# Side-chain changes in a minibinder against endonuclease III

The target was endonuclease III, a DNA repair enzyme, from Enterobacterales: MNKVIKIYEILKDTQPTYEETEHDWMRNGLSSTPFKHLVSCALSTVTTTARTVKACNALYAEVKNFDDIRKLSDERLIELIKPVAHYNRKARTLKKMCDIIVDDYDNRIPDTKEELLRLPGIGQKCANLMLNYKYEKPVIAVDTHIHRVINRLGIVRASTHEKSAEQLNDITPEEYKKHAHEWLIAVGMNICKPRKPHCSECPVSAYCDYYRQRAA

The starting binder had 69 residues: QDLEELLEISVRKYKEARRRGLSDEEIARQLFEYLKEALRELGYDLSDEDIRFIIEDVRNIAEEELRRQ

Predicted starting complex, target first:
Amino acid sequence: MNKVIKIYEILKDTQPTYEETEHDWMRNGLSSTPFKHLVSCALSTVTTTARTVKACNALYAEVKNFDDIRKLSDERLIELIKPVAHYNRKARTLKKMCDIIVDDYDNRIPDTKEELLRLPGIGQKCANLMLNYKYEKPVIAVDTHIHRVINRLGIVRASTHEKSAEQLNDITPEEYKKHAHEWLIAVGMNICKPRKPHCSECPVSAYCDYYRQRAA
Amino acid sequence: QDLEELLEISVRKYKEARRRGLSDEEIARQLFEYLKEALRELGYDLSDEDIRFIIEDVRNIAEEELRRQ
Repeated sequence: MNKVIKIYEILKDTQPTYEETEHDWMRNGLSSTPFKHLVSCALSTVTTTARTVKACNALYAEVKNFDDIRKLSDERLIELIKPVAHYNRKARTLKKMCDIIVDDYDNRIPDTKEELLRLPGIGQKCANLMLNYKYEKPVIAVDTHIHRVINRLGIVRASTHEKSAEQLNDITPEEYKKHAHEWLIAVGMNICKPRKPHCSECPVSAYCDYYRQRAA
Repeated sequence: QDLEELLEISVRKYKEARRRGLSDEEIARQLFEYLKEALRELGYDLSDEDIRFIIEDVRNIAEEELRRQ
């Protein structure tokens, strides 16, 4: 039996989850609609969950849709999202993204990888999250937590999130892709920590290159 | 968690370097070297410009904390 399949069967049986934390804005209610998911994800780049949550809560108190963001003055938008890193650039980018969605897509978020990647402020991780979680497509988003887990397991060998995502999506049977992000990120956040991973609690430690190398 | 912890460490490094009398330019250079390697190890592929924005955010946080002390 393939090592990858053995790992996914264990994850399917154990259903690892994680409690809401300030490190994953998706668990803070900021992804409850496709609109919120896309905007929150764009604002979350290179900043903390706590700063993202603060900015998003302020923003969503005043806007419900892409048109509402377009109607805000530049100064008001900046003030609302000021808690995030790079807020001036993000404000300009968000305005451009909203213009494209409203004018070119008739106020509907596109449902293809290519079209999502053309939106200002939307990179590979955000596009894959949108496709997987909101459009139920068989694609896995990879963040720093999943990147760490899958490289330590030895099922991928990549130095960047993007290369890890490419390899992981290639090797993962389609049937697991709907849930793979949720299972893997839970392992990464709760068990396979950056420092002092809790390998004794890891459900897949028997198939982990990192664990076996340390045990040797 | 990884990025948040890295930012917390960077704020602490900034404050320590400031107490030792290092200039803003020297602190930024040391933080750049630290962050570039640390972010790469976490799997980020960030430009030098993006790393400099992170350093500016670290500086602002650290200076606010120093003012409260």

The target site ran from Val46, Thr47, Thr48 and Arg51 to a segment spanning Lys82 to Arg89, and also took in Thr144, His161 and Arg195. The binder's first helix lay against target Val46 to Thr48, the loop after its second helix met Thr144 and His161, and its third helix faced Arg51, His86 and Arg89.

All structures and outcomes here were computed, and none was measured experimentally. Each variant was built on the running best, initially the starting binder, and only predicted gains were carried forward.

## 1. Gly43Leu/Phe53Leu/Ile61Asp

Gly43Leu/Phe53Leu/Ile61Asp gave a large predicted loss. The binder's loop residue Gly43 had made a backbone-to-backbone hydrogen bond with target His161, while Phe53 and Ile61 in helix 3 rested against target His86 and Arg51. The variant could not be placed reliably. Leucine may have crowded the loop, but its effect was not isolated.

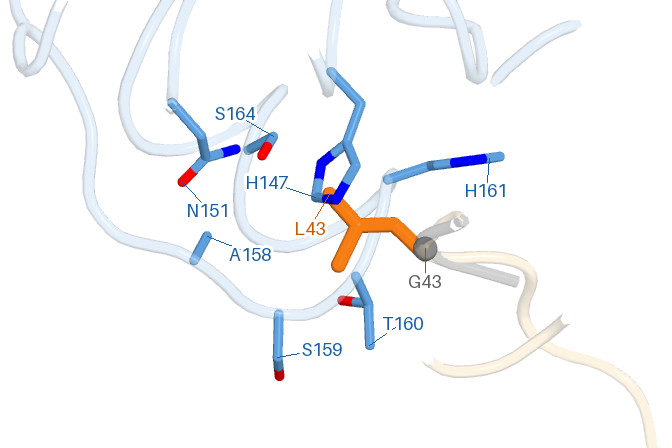
Gly43Leu overlaid on the earlier pose near target Ser159, Thr160 and His161, with the old side chain gray, the new one orange and target residues blue. Each close-up shows one of several predicted models, with close polar atoms joined by dashes; the text counts only contacts that most of the models share.

## 2. Gln1Arg/Leu3Val/Arg40Trp

Gln1Arg/Leu3Val/Arg40Trp was predicted to destabilize the complex greatly. Binder Gln1 and Arg40 had only grazed the target, whereas Leu3 in helix 1 lay against target Val46 and Thr47. The shorter reach of valine was therefore a plausible cause, although no dependable model of the complex emerged.

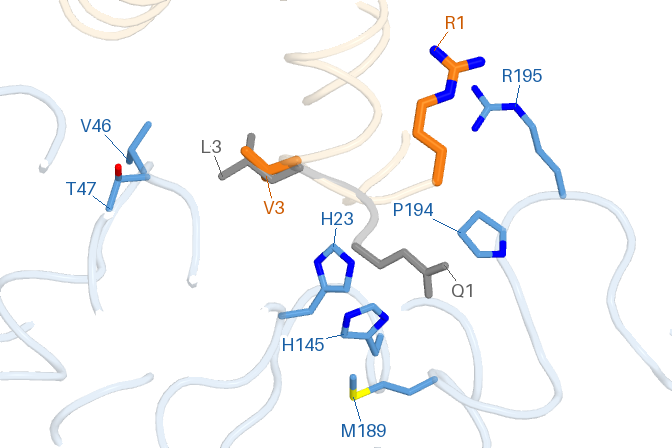
Gln1Arg and Leu3Val overlaid on the earlier pose near target Val46, Thr47 and His145.

## 3. Leu7Lys/Gly43Asn/Leu46Ser

A predicted loss followed Leu7Lys/Gly43Asn/Leu46Ser. Binder Leu7 in helix 1 had covered target Thr48, and the loop's Leu46 had covered target Val46. Both became polar as the glycine beside target His161 acquired a side chain. Any of these changes could have left the binder without a clear docking position.

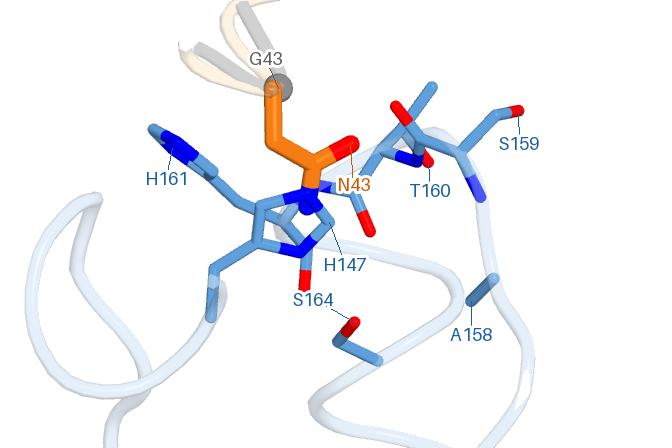
Gly43Asn overlaid on the earlier pose beside target Thr160 and His161.

## 4. Phe53Gln

Phe53Gln left predicted stability essentially unchanged. Like the phenylalanine, the glutamine in binder helix 3 leaned on target His86, and it added hydrogen bonds to His86 and Arg89. These perhaps just offset the loss of the aromatic ring. The starting binder remained the running best.

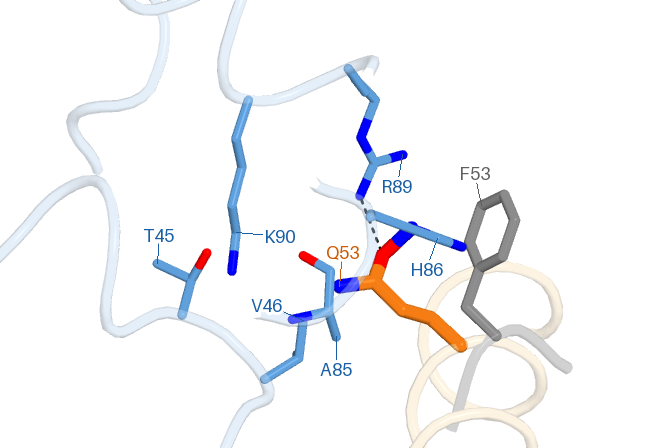
Phe53Gln beside target His86 and Arg89.

## 5. Tyr44Leu

On its own, Tyr44Leu produced a predicted loss. The binder's loop tyrosine had nestled against target Thr144 and His161, and with leucine the binding geometry became uncertain. This suggested that a smaller aliphatic group could not stand in for the broad phenolic ring.

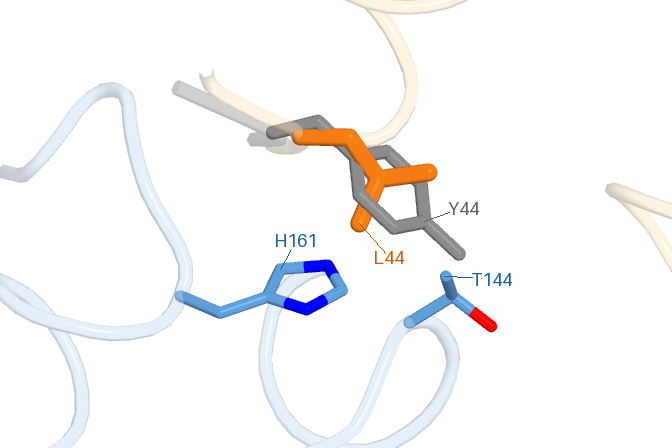
Tyr44Leu beside target Thr144 and His161.

## 6. Leu42Met/Gly43Asp/Asp57Phe

The predicted loss from Leu42Met/Gly43Asp/Asp57Phe was large. The backbone of binder Leu42 had hydrogen-bonded to target Thr144 and His161, and that of Gly43 to His161. In helix 3, Asp57 had formed a salt bridge with target Arg51. Without a trustworthy structure, disturbance of the loop could not be separated from removal of that charge pair.

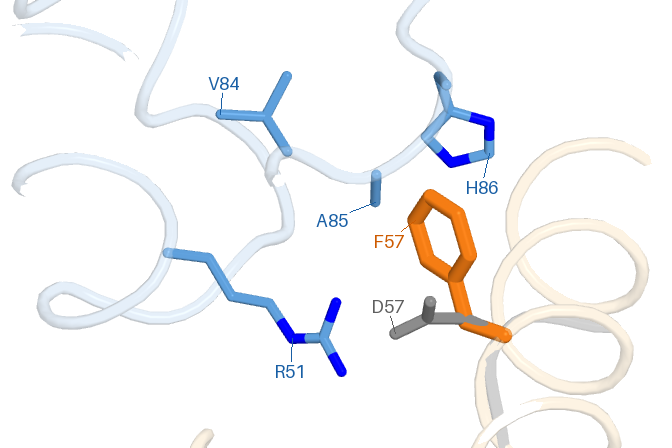
Asp57Phe overlaid on the earlier pose near target Arg51, Val84 and Ala85.

## 7. Ile9Val/Asp57Trp

Ile9Val/Asp57Trp was predicted to stabilize the complex greatly. Binder position 57 gave up its salt bridge with target Arg51, and the tryptophan instead packed against Thr47, Arg51, Val84 and Ala85 and hydrogen-bonded to the backbone of Pro83. An indole suits such a patch because it combines a wide nonpolar face with an NH donor. Binder Tyr44 also gained contact with target Val46, and binder Ile54 with target His86.

In helix 1, Ile9 had merely brushed target Arg195, and valine made no lasting contact. Tryptophan was thus the likelier contributor, though it was not tested alone. Both mutations entered the running best.

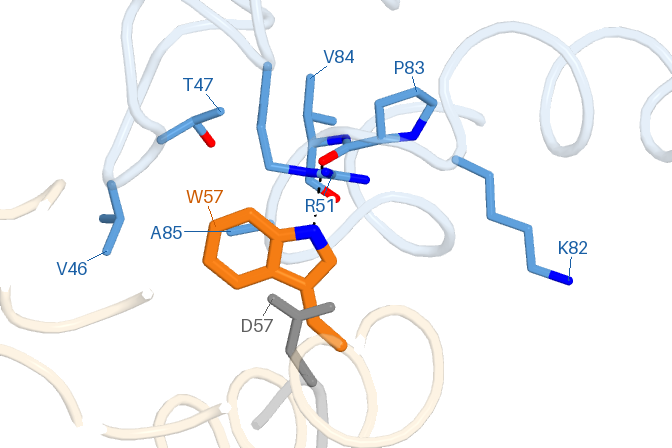
Asp57Trp among target Thr47, Arg51, Pro83, Val84 and Ala85.

## 8. Ile54Tyr

Ile54Tyr brought a predicted gain. In the running best, this helix 3 isoleucine had touched target His86, whereas tyrosine lay against Val46 and Ala85. The larger ring apparently helped by spanning two target loops. This variant became the running best.

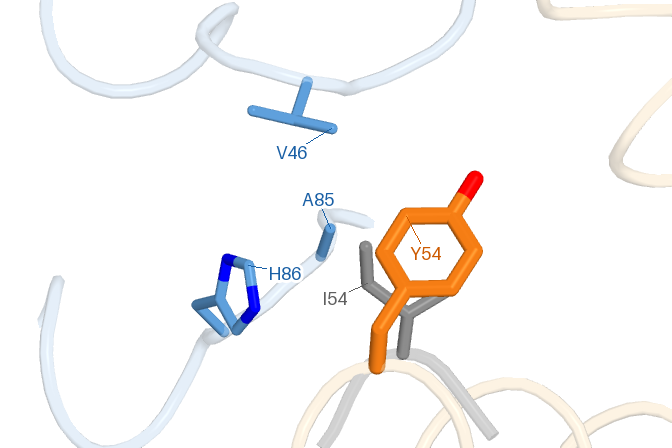
Ile54Tyr beside target Val46, Ala85 and His86.

## 9. Tyr44Gln/Asp50Leu/Trp57Met

With Tyr44Gln/Asp50Leu/Trp57Met came a large predicted loss. The binder surrendered the ring against target Val46, Thr144 and His161, the charge paired with Arg89, and the indole that by now hydrogen-bonded to the backbones of both Pro83 and Val84. No convincing complex was obtained, probably because several supports went at once.

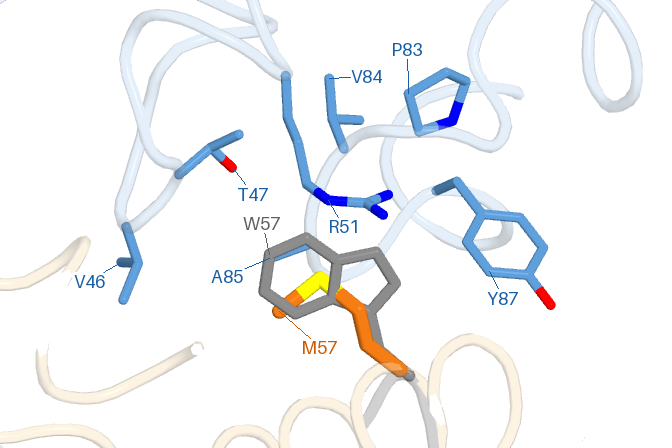
Trp57Met overlaid on the earlier pose near target Arg51, Pro83, Val84 and Tyr87.

## 10. Leu39Phe/Trp57Asp/Ile61Glu

Leu39Phe/Trp57Asp/Ile61Glu was predicted to destabilize the complex severely. Binder Phe39 in helix 2 made fuller contact with target Val46 than leucine had, and Glu61 replaced packing on target Arg51 with a salt bridge. Binder Asp57, however, only touched target Ala85 and bonded to the His86 backbone, while binder Leu3 and Leu7 left target Thr48. The new contacts seemingly could not replace the indole's broad coverage.

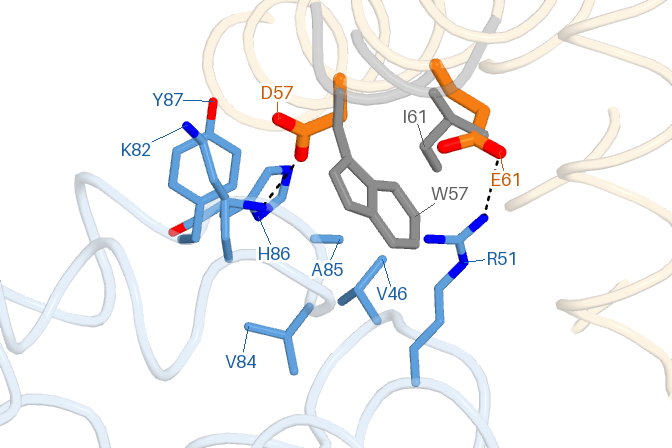
Trp57Asp and Ile61Glu near target Arg51, Ala85 and His86.

## 11. Asp2Ala/Leu39Ala/Gly43Ser

Asp2Ala/Leu39Ala/Gly43Ser led to a large predicted loss. Binder Asp2 and Leu39 had made only glancing contact with target Pro194 and Val46, yet the variant had no well-defined placement. Serine may have disturbed the backbone bond from Gly43 to target His161, or alanine at 39 may have loosened the binder's own fold.

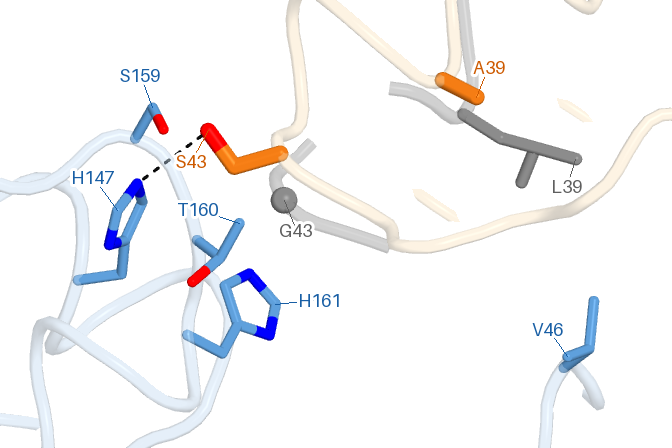
Gly43Ser and Leu39Ala near target Val46, Thr160 and His161.

## 12. Glu4Lys/Asp50Leu

Together, Glu4Lys/Asp50Leu were predicted to destabilize the complex strongly. Binder Glu4 in helix 1 had rested on target Thr48, and Asp50 in helix 3 had made a backbone hydrogen bond with target His86 and a salt bridge with Arg89. The variant's orientation was unresolved. Both mutations made the binder more positive, which may have suited this arginine-bearing site poorly.

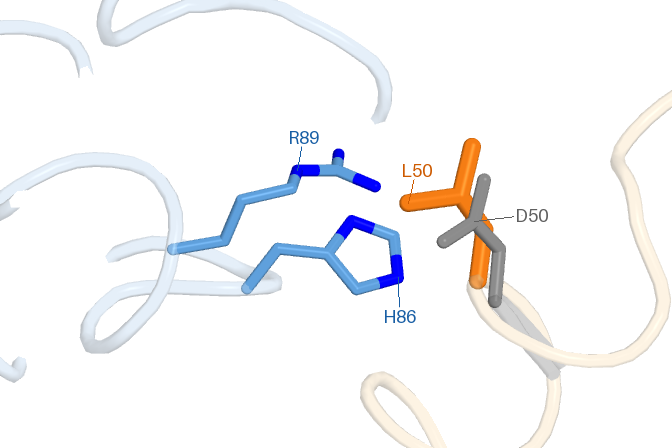
Asp50Leu overlaid on the earlier pose beside target His86 and Arg89.

## 13. Ile61Trp

The single mutation Ile61Trp caused a large predicted loss. The isoleucine in binder helix 3 had sat against target Arg51, and its replacement yielded no reliable bound structure. A second indole, one turn from binder Trp57, was probably too bulky.

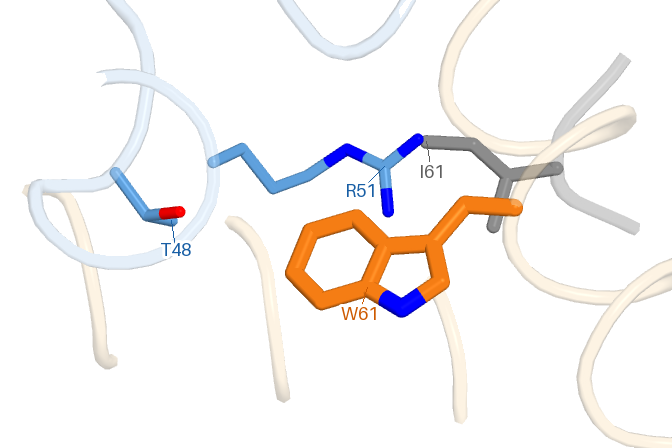
Ile61Trp near target Thr48 and Arg51.

## 14. Leu7Glu/Leu39Lys

A large predicted loss accompanied Leu7Glu/Leu39Lys. Binder position 7 moved from target Thr48 to a salt bridge with Arg51, while Lys39 only skimmed target Val46 and His86. Binder Leu3 lost target Thr48, Tyr54 lost target Val46, and Asp50 lost its hydrogen bond with target His86. The added charge pair appeared to be a poor exchange for this packing.

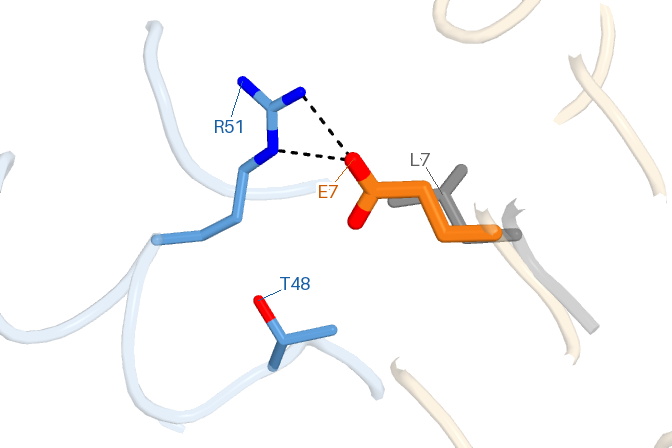
Leu7Glu near target Thr48 and Arg51.

## 15. Gln1Met/Leu3Lys/Leu7Phe

For Gln1Met/Leu3Lys/Leu7Phe, the predicted loss was large. Binder position 1 stayed peripheral, and Phe7 kept the contact with target Thr48. Binder Leu3 had covered target Val46, Thr47 and Thr48, but lysine held only Thr47, bonding to its backbone, and came close to target Lys125. Reduced packing and charge repulsion may have outweighed new hydrogen bonds from binder Glu4 to target Thr49. Binder Tyr54 and Trp57 also lost contact with target Ala85 and Tyr87, respectively.

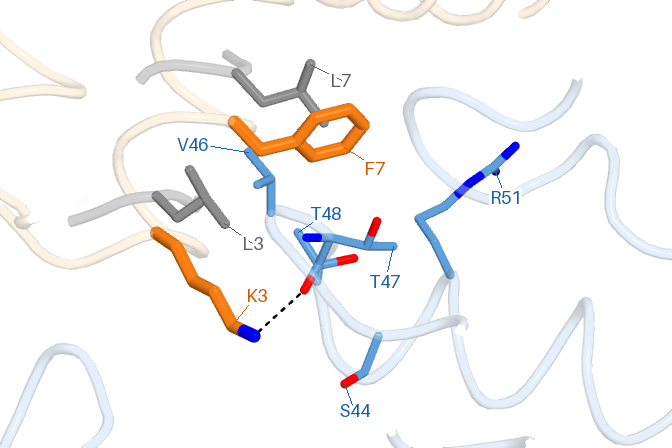
Leu3Lys and Leu7Phe beside target Val46, Thr47 and Thr48.

## 16. Gln1Met/Asp50Met/Phe53Glu

Gln1Met/Asp50Met/Phe53Glu was predicted to stabilize the complex. Binder Met50 kept the backbone hydrogen bond with target His86 and packed against His86 and Arg89. Where Phe53 had scarcely reached His86, Glu53 lay against it and took over the salt bridge to Arg89. Binder Met1 remained at the fringe. Moving the acid one helical turn plausibly freed position 50 for packing, though no mutation was isolated. All three were kept.

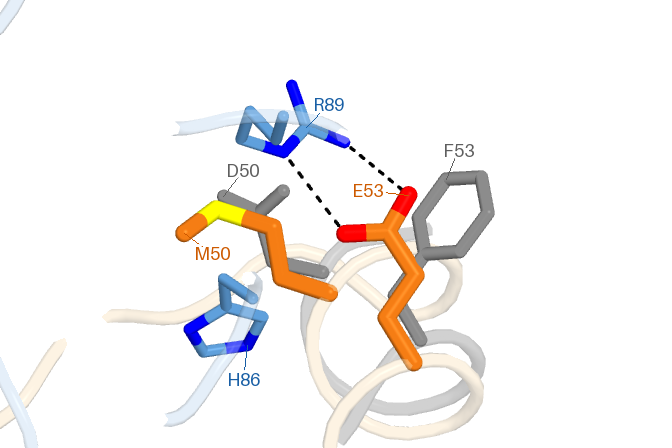
Asp50Met and Phe53Glu beside target His86 and Arg89.

## What the target wants from a binder

The best design overall carried Gln1Met/Ile9Val/Asp50Met/Phe53Glu/Ile54Tyr/Asp57Trp, a large predicted gain over the start: MDLEELLEVSVRKYKEARRRGLSDEEIARQLFEYLKEALRELGYDLSDEMIREYIEWVRNIAEEELRRQ

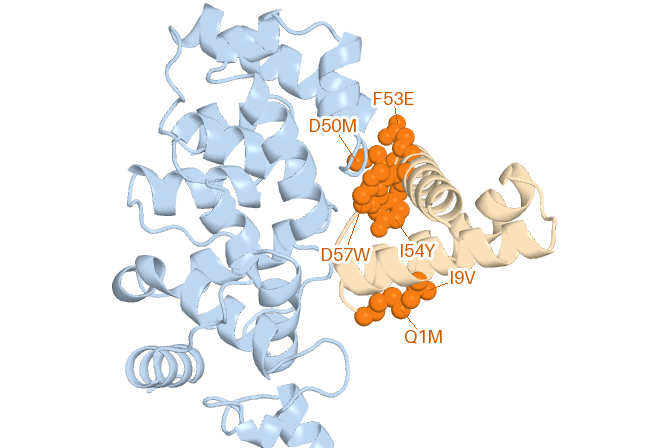
The final complex, with the target pale blue, the binder pale orange and side chains that differ from the start as orange spheres.

In binder helix 3, the predictions favored tryptophan at 57, against target Arg51 and the Pro83 loop, and tyrosine at 54, across target Val46 and Ala85. They preferred isoleucine to tryptophan at 61. Every running best offered target Arg89 an acidic partner, finally Glu53 with Met50 packing alongside.

Elsewhere on the binder, the favored designs kept leucines at 3, 7 and 46 over target Val46 to Thr48, with Gly43 and Tyr44 beside target His161. The predictions argued against shrinking Tyr44 or Trp57, placing charges at 3 or 7, or giving position 43 a side chain. Of these last cautions, only that for Tyr44 rested on a single mutation, and the others were inferred from combined changes.